# Side-chain swaps in a minibinder against a DUF370 protein

The target is a DUF370 domain-containing protein from a Clostridiaceae bacterium.

Target sequence: MDNTIFIRIGDSSVISLQRLIAIVDANSAPIRRMIQEARDRGTLIDTTYGKKTEAVLIMDSDHIILSSRDINQLNKTIDEAIKNKEEE

Starting minibinder sequence: SEEVRREVEKGRPMRNGEVASKFVADPDLGIKETEDLIAELEGLAKTASPKDRALILDMLRQLRRLKAFLERVKRYHEEIEGEEEGN

Here is the predicted structure of the unmutated complex.
Amino acid sequence: MDNTIFIRIGDSSVISLQRLIAIVDANSAPIRRMIQEARDRGTLIDTTYGKKTEAVLIMDSDHIILSSRDINQLNKTIDEAIKNKEEE
Amino acid sequence: SEEVRREVEKGRPMRNGEVASKFVADPDLGIKETEDLIAELEGLAKTASPKDRALILDMLRQLRRLKAFLERVKRYHEEIEGEEEGN
Repeated sequence: MDNTIFIRIGDSSVISLQRLIAIVDANSAPIRRMIQEARDRGTLIDTTYGKKTEAVLIMDSDHIILSSRDINQLNKTIDEAIKNKEEE
Repeated sequence: SEEVRREVEKGRPMRNGEVASKFVADPDLGIKETEDLIAELEGLAKTASPKDRALILDMLRQLRRLKAFLERVKRYHEEIEGEEEGN
């Protein structure tokens, strides 16, 4: 049974909730270091479209995703996706 | 079952902004709490139905990745601290 839940994080960006490990605030020293390293290694996925980075999505791979949507906005989207899946 | 679903939901604390900030600031705490939950779910999986076991195993996979992430955060803290001491 395929229970994969997809969430939209931008105009053209969709991720599997199953692959999402954590959502963290972008504005802390260890996270800024992580962003820099991911940029240098080519594992940074930037979905901000030129807007300020508010949150970072940590994936179950070596990739991280930059988001201009903050943690509250992302969690609202996630909660809606989970609720819609449960109603099926 | 509802008990299994409640236990699996405990594995999603890093979607909470306060919890995420707390664990990034203190990754040793986050690692310990993640390890405790992993152990609890491993125990629950031993007696779970096939359907419930699938839910538990999926959450265990996510928690192991979360632990690895927090271990990286810990290394970043150590690197930053080491640079400050080197001055």

All structures and binding outcomes here are computed predictions, not experimental measurements.

## 1. R to S at position 15

R15, in binder helix 1, hydrogen-bonds through its backbone to target N75. In the modelled complex, the serine mutant binds about as favorably as the starting design. S15 instead pairs its backbone with that of target I23. Neither bond needs the arginine side chain, which may explain the tolerance. The swap is not kept.

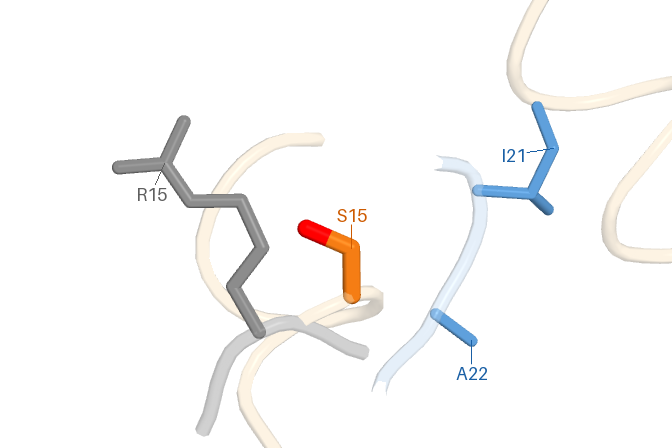
R to S at position 15 near target I21 and A22, with the old binder laid onto the new pose (old side chain gray, new orange, target residues blue). Only one of the repeated predictions is pictured each time, with dashes for its possible hydrogen bonds; the text follows the consensus of the predictions, so the two can differ.

## 2. V to Y at position 24, R to H at position 61

Binder V24, in helix 2, rests against target V24 and I31, while binder R61, in helix 4, forms a salt bridge with target D60. Against the starting design, these swaps are predicted to leave a far poorer binder. The mutant cannot be placed reliably on the target, so crowding by tyrosine and loss of the charge pair remain conjectures.

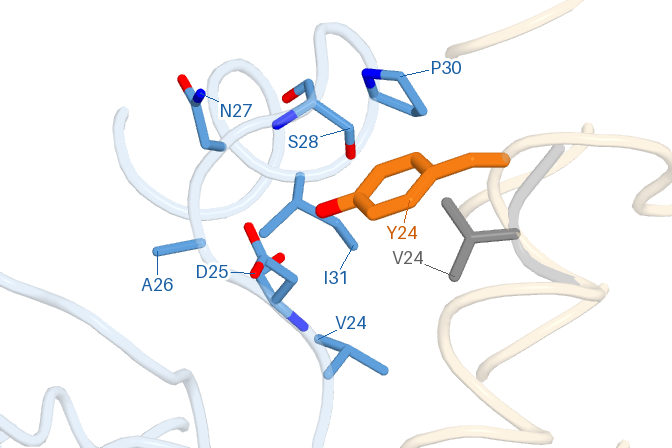
V to Y at position 24, with the mutant laid onto the earlier pose near target V24, D25, P30 and I31.

## 3. R to H at position 65

R65, in binder helix 4, lies against target I21 and D60. With histidine there, predicted binding appears enhanced, and this mutant becomes the best design so far. H65 touches the same residues, so the contacts do not explain the gain, although a compact ring may fit more readily than a long, flexible arginine.

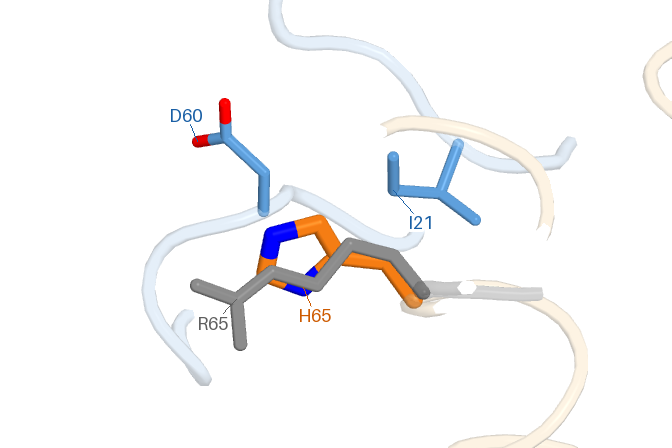
R to H at position 65, beside target I21 and D60.

## 4. G to A at position 17, V to I at position 73

Binder loop residue G17 grazes target I23, I71 and N75, and V73 in binder helix 4 meets target P30. Computed against the best design so far, the outcome is essentially flat, and neither swap is kept. Alanine reaches target I71 and isoleucine stays on P30, suggesting room for slightly larger side chains.

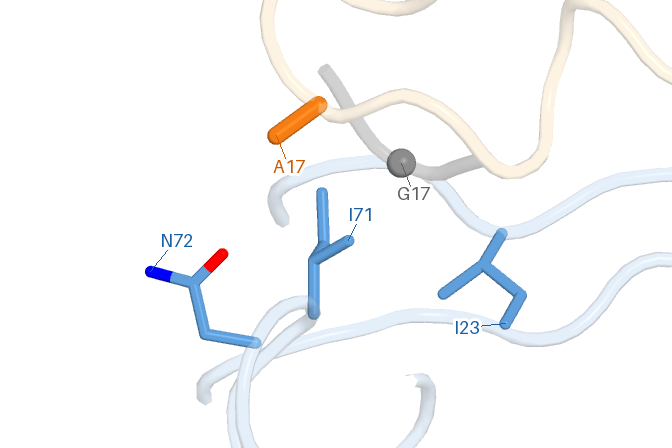
G to A at position 17, near target I23, I71 and N72.

## 5. A to W at position 20, H to I at position 65

A20, in binder helix 2, lightly contacts target A22, I23 and V24, while binder H65 meets target I21 and D60. Together these swaps sharply lower predicted affinity. Isoleucine keeps the histidine's partners and tryptophan presses on target A22 and V24, but binder R15 and S21 lose their hydrogen bonds to the target backbone. The bulky indole may push the chains apart, though neither swap is tested alone.

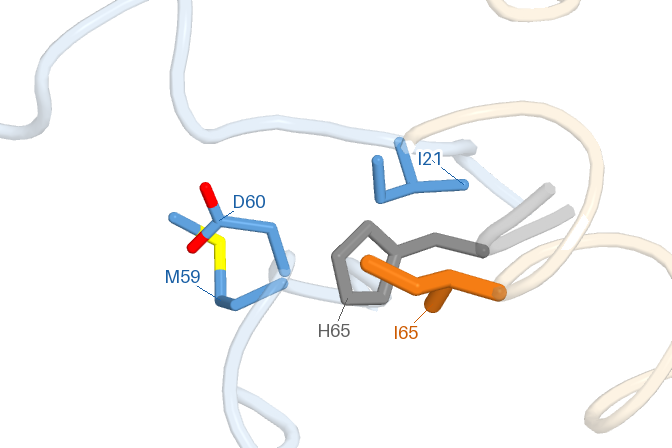
H to I at position 65, beside target I21, M59 and D60.

## 6. N to T at position 16

Here the swap falls on binder loop residue N16, which skims target I23 and N75. Modelled binding is largely unaffected, and asparagine stays. Threonine is just as loosely engaged, so exchanging these small polar residues probably matters little.

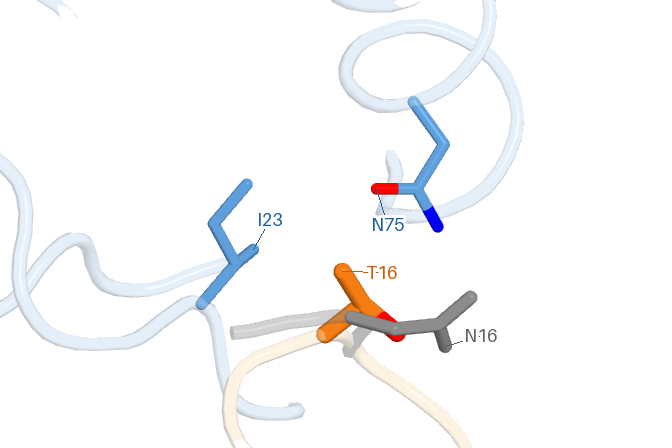
N to T at position 16, near target I23 and N75.

## 7. S to N at position 21

S21, in binder helix 2, hydrogen-bonds to the backbone of target D25. In the computed complex, the asparagine mutant binds about as well as the best design so far and is set aside. Asparagine keeps that bond, adds one to the D25 side chain and packs against it. Competition from water may offset these additions.

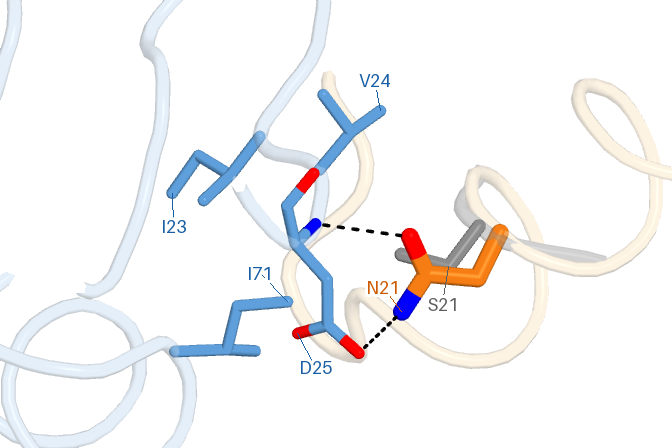
S to N at position 21, among target I23, V24, D25 and I71.

## 8. R to I at position 12, Y to R at position 76

R12, in binder helix 1, touches target I82. Y76, in binder helix 4, spans target P30, R33, M34 and E37, hydrogen-bonding to the last. The swaps are predicted to leave binding roughly unchanged and are not retained. Isoleucine finds no lasting partner, while arginine still covers target P30 and M34 and forms a salt bridge with E37. Its long stem and charged tip plausibly substitute for the tyrosine ring and hydroxyl.

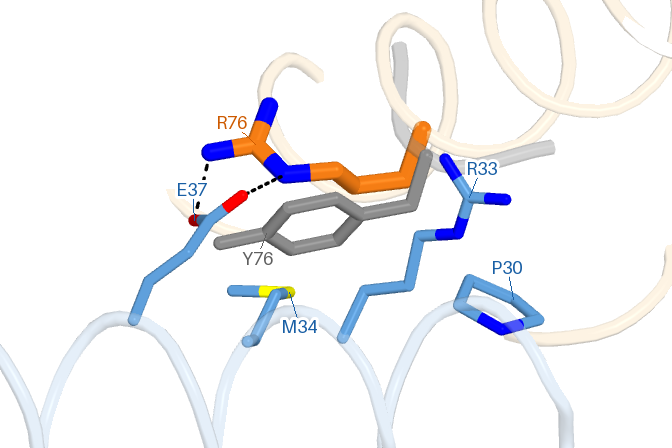
Y to R at position 76, against target P30, R33, M34 and E37.

## 9. E to M at position 18, I to N at position 80

E18, in binder helix 2, brushes target I71, and I80, in binder helix 4, sits on target A29 and P30. With both swaps present, predicted binding appears unaffected, and neither is adopted. Methionine remains marginal and asparagine makes only faint contact, suggesting that packing at position 80 is dispensable.

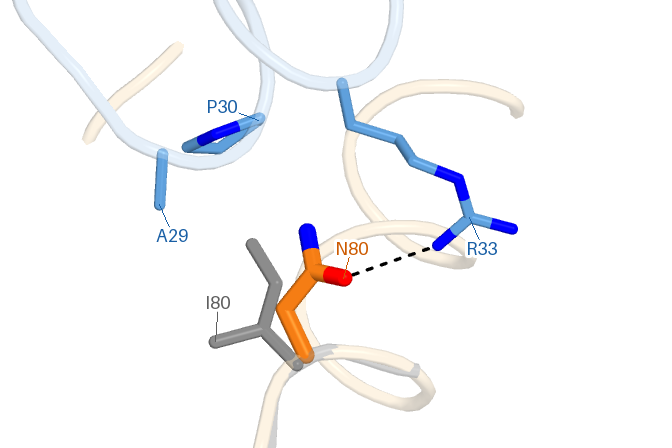
I to N at position 80, near target A29, P30 and R33.

## 10. I to Y at position 80

Binder I80, on target A29 and P30, now becomes aromatic. Compared with the best design so far, the computed outcome is negative for binding. Tyrosine holds A29 but leaves P30. Since the asparagine mutant gives up that packing without evident cost, the ring's bulk is the likelier problem.

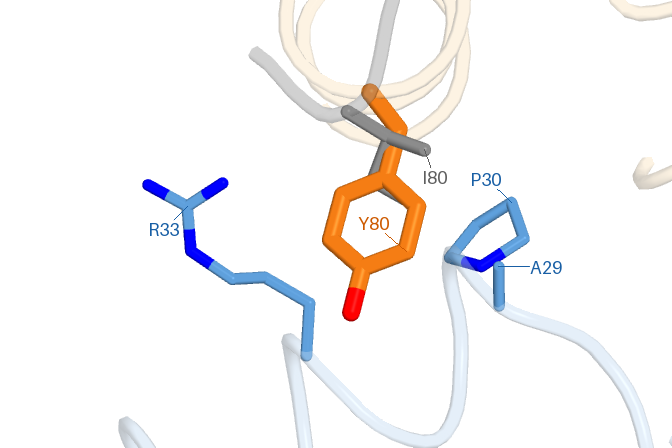
I to Y at position 80, near target A29, P30 and R33.

## 11. F to I at position 69, Y to V at position 76

In binder helix 4, F69 nestles among target V24, I31, M34 and I58, and Y76 covers target P30, R33, M34 and E37. These swaps greatly reduce expected affinity. Isoleucine reaches only target I21 and I58, and valine only P30 and R33, without the E37 hydrogen bond. Short, branched side chains probably leave this surface underfilled, though their separate effects are unknown.

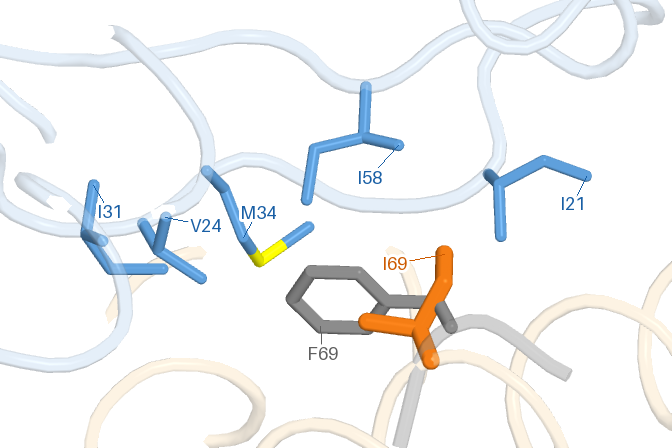
F to I at position 69, among target I21, V24, I31, M34 and I58.

## 12. V to W at position 73

Here tryptophan is examined in place of binder V73, which contacts target P30. Predicted binding is strongly diminished. The indole extends from P30 to target I31 and M34, while binder F69 loses its hold on I31. That loss also occurs harmlessly in mutant 4, so a likelier cause is an oversized ring disturbing how helix 4 sits.

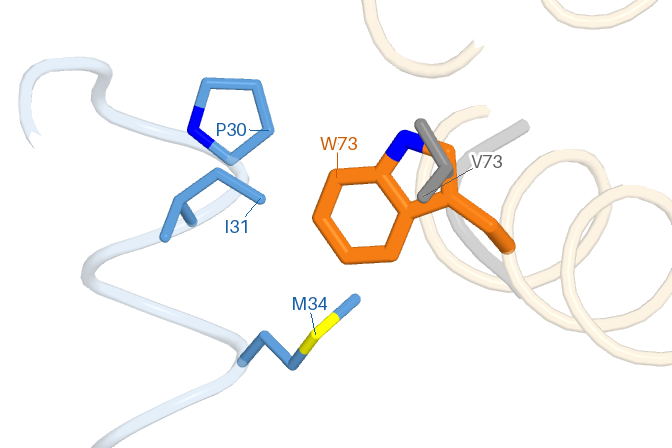
V to W at position 73, against target P30, I31 and M34.

## 13. R to L at position 12, H to K at position 65

Binder R12 contacts target I82, and binder H65 contacts target I21 and D60. In the modelled complex, this mutant binds less favorably than the best design so far. Leucine shifts to target I21, while lysine keeps the histidine's partners and hydrogen-bonds to the D60 backbone. Binder S21 and F69 lose contacts, but they do so in mutant 4 too, leaving the decline unexplained.

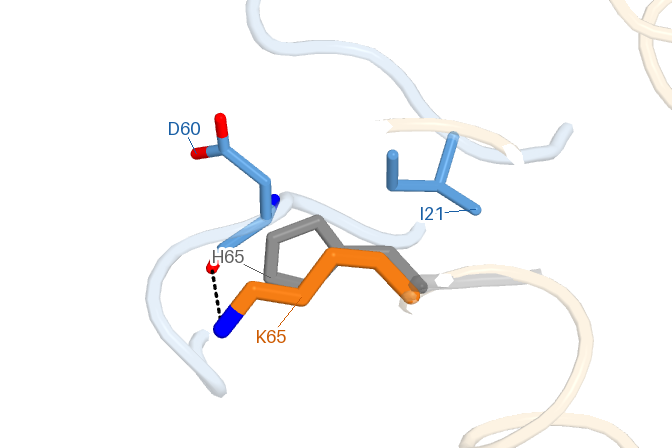
H to K at position 65, beside target I21 and D60.

## 14. E to R at position 9, H to K at position 65

E9, in binder helix 1, has no stable target partner, while binder H65 again starts on target I21 and D60. The pair is predicted to leave an equally capable binder and is not carried forward. Arginine forms a salt bridge with target E86, and lysine behaves as before. Either lysine is harmless and leucine accounts for the previous decline, or the new salt bridge masks a cost.

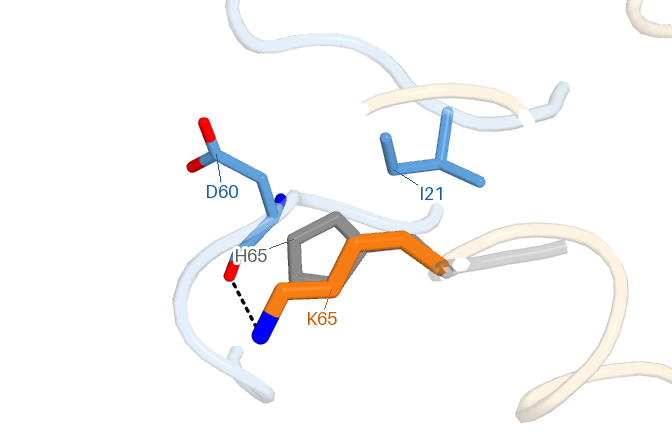
H to K at position 65, with target I21 and D60.

## 15. N to V at position 16, L to F at position 66

Binder N16 only skims target I23 and N75, and L66, in binder helix 4, leans on target I21. With these swaps, computed binding appears enhanced, and both join H65 in the best design so far. Valine settles on target I23, and phenylalanine covers target I21 and A22. Binder R15 gains hydrogen bonds to the backbone of target L20 and I21, and binder G17 pairs backbone to backbone with target I23. Added nonpolar packing may seat the loop along this target strand, although neither swap can be credited alone.

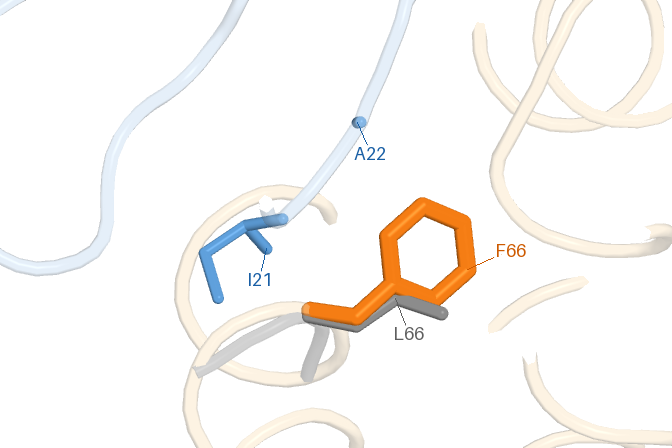
L to F at position 66, beside target I21 and A22.

## 16. A to Y at position 20, F to M at position 69

Binder A20 grazes target I23 and V24, while binder F69 contacts target A22, V24, I31, M34 and I58. The swaps cut predicted affinity steeply. Tyrosine presses on target A22, I23 and V24, methionine retains only M34 and I58, and binder V16 and G17 lose their grip on target I23. As in mutants 5 and 11, bulk at position 20 and loss of the ring at position 69 are both plausible causes.

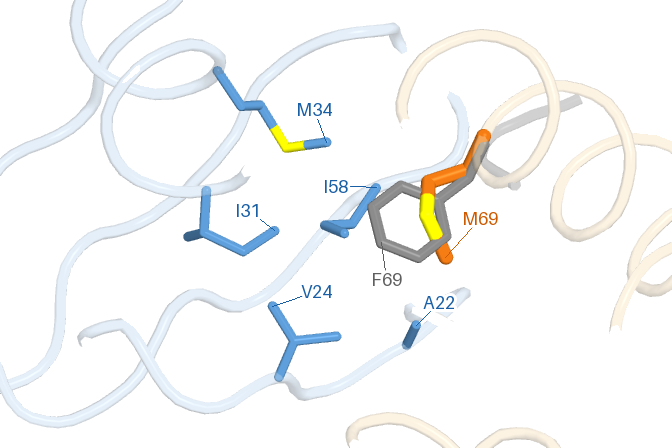
F to M at position 69, among target A22, V24, I31, M34 and I58.

## What the predictions favor

The best design overall is mutant 15, carrying V16, H65 and F66. Its interface is modelled with confidence, and it is predicted to bind far better than the start.

Final sequence: SEEVRREVEKGRPMRVGEVASKFVADPDLGIKETEDLIAELEGLAKTASPKDRALILDMLRQLRHFKAFLERVKRYHEEIEGEEEGN

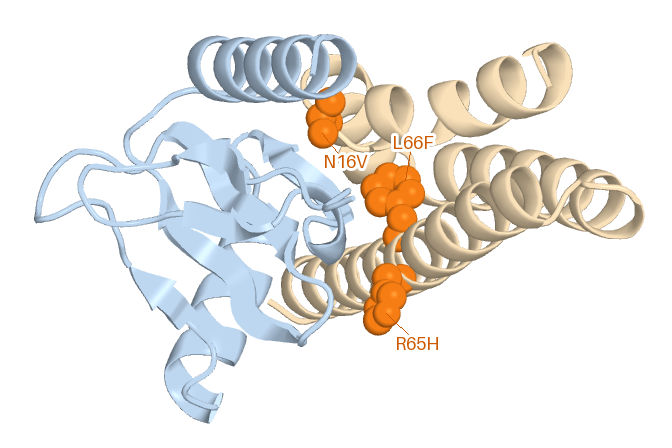
The final complex, with the target pale blue, the binder pale orange and side chains that differ from the start as orange spheres.

The predictions favor a binder whose helix 4 covers the target's nonpolar surface with closely fitted side chains. Histidine is preferred to arginine at position 65, beside target I21 and D60. Phenylalanines at positions 66 and 69 cover target I21, A22, V24, I31, M34 and I58. Position 73 suits valine or isoleucine against target P30, and position 76 suits a long residue, tyrosine or arginine, that both packs and bonds to target E37.

They also favor binder residues 15 to 17 hydrogen-bonded along the target backbone from L20 to I23, with valine at position 16 and, nearby, alanine at position 20. Extra polar contacts from positions 9 and 21 bring no evident gain.

Tryptophan at binder position 73 and tyrosine at position 80 are the clearest choices to avoid. Paired swaps also argue against large aromatics at position 20, shrinking positions 69 and 76 together, and combining tyrosine at position 24 with histidine at position 61.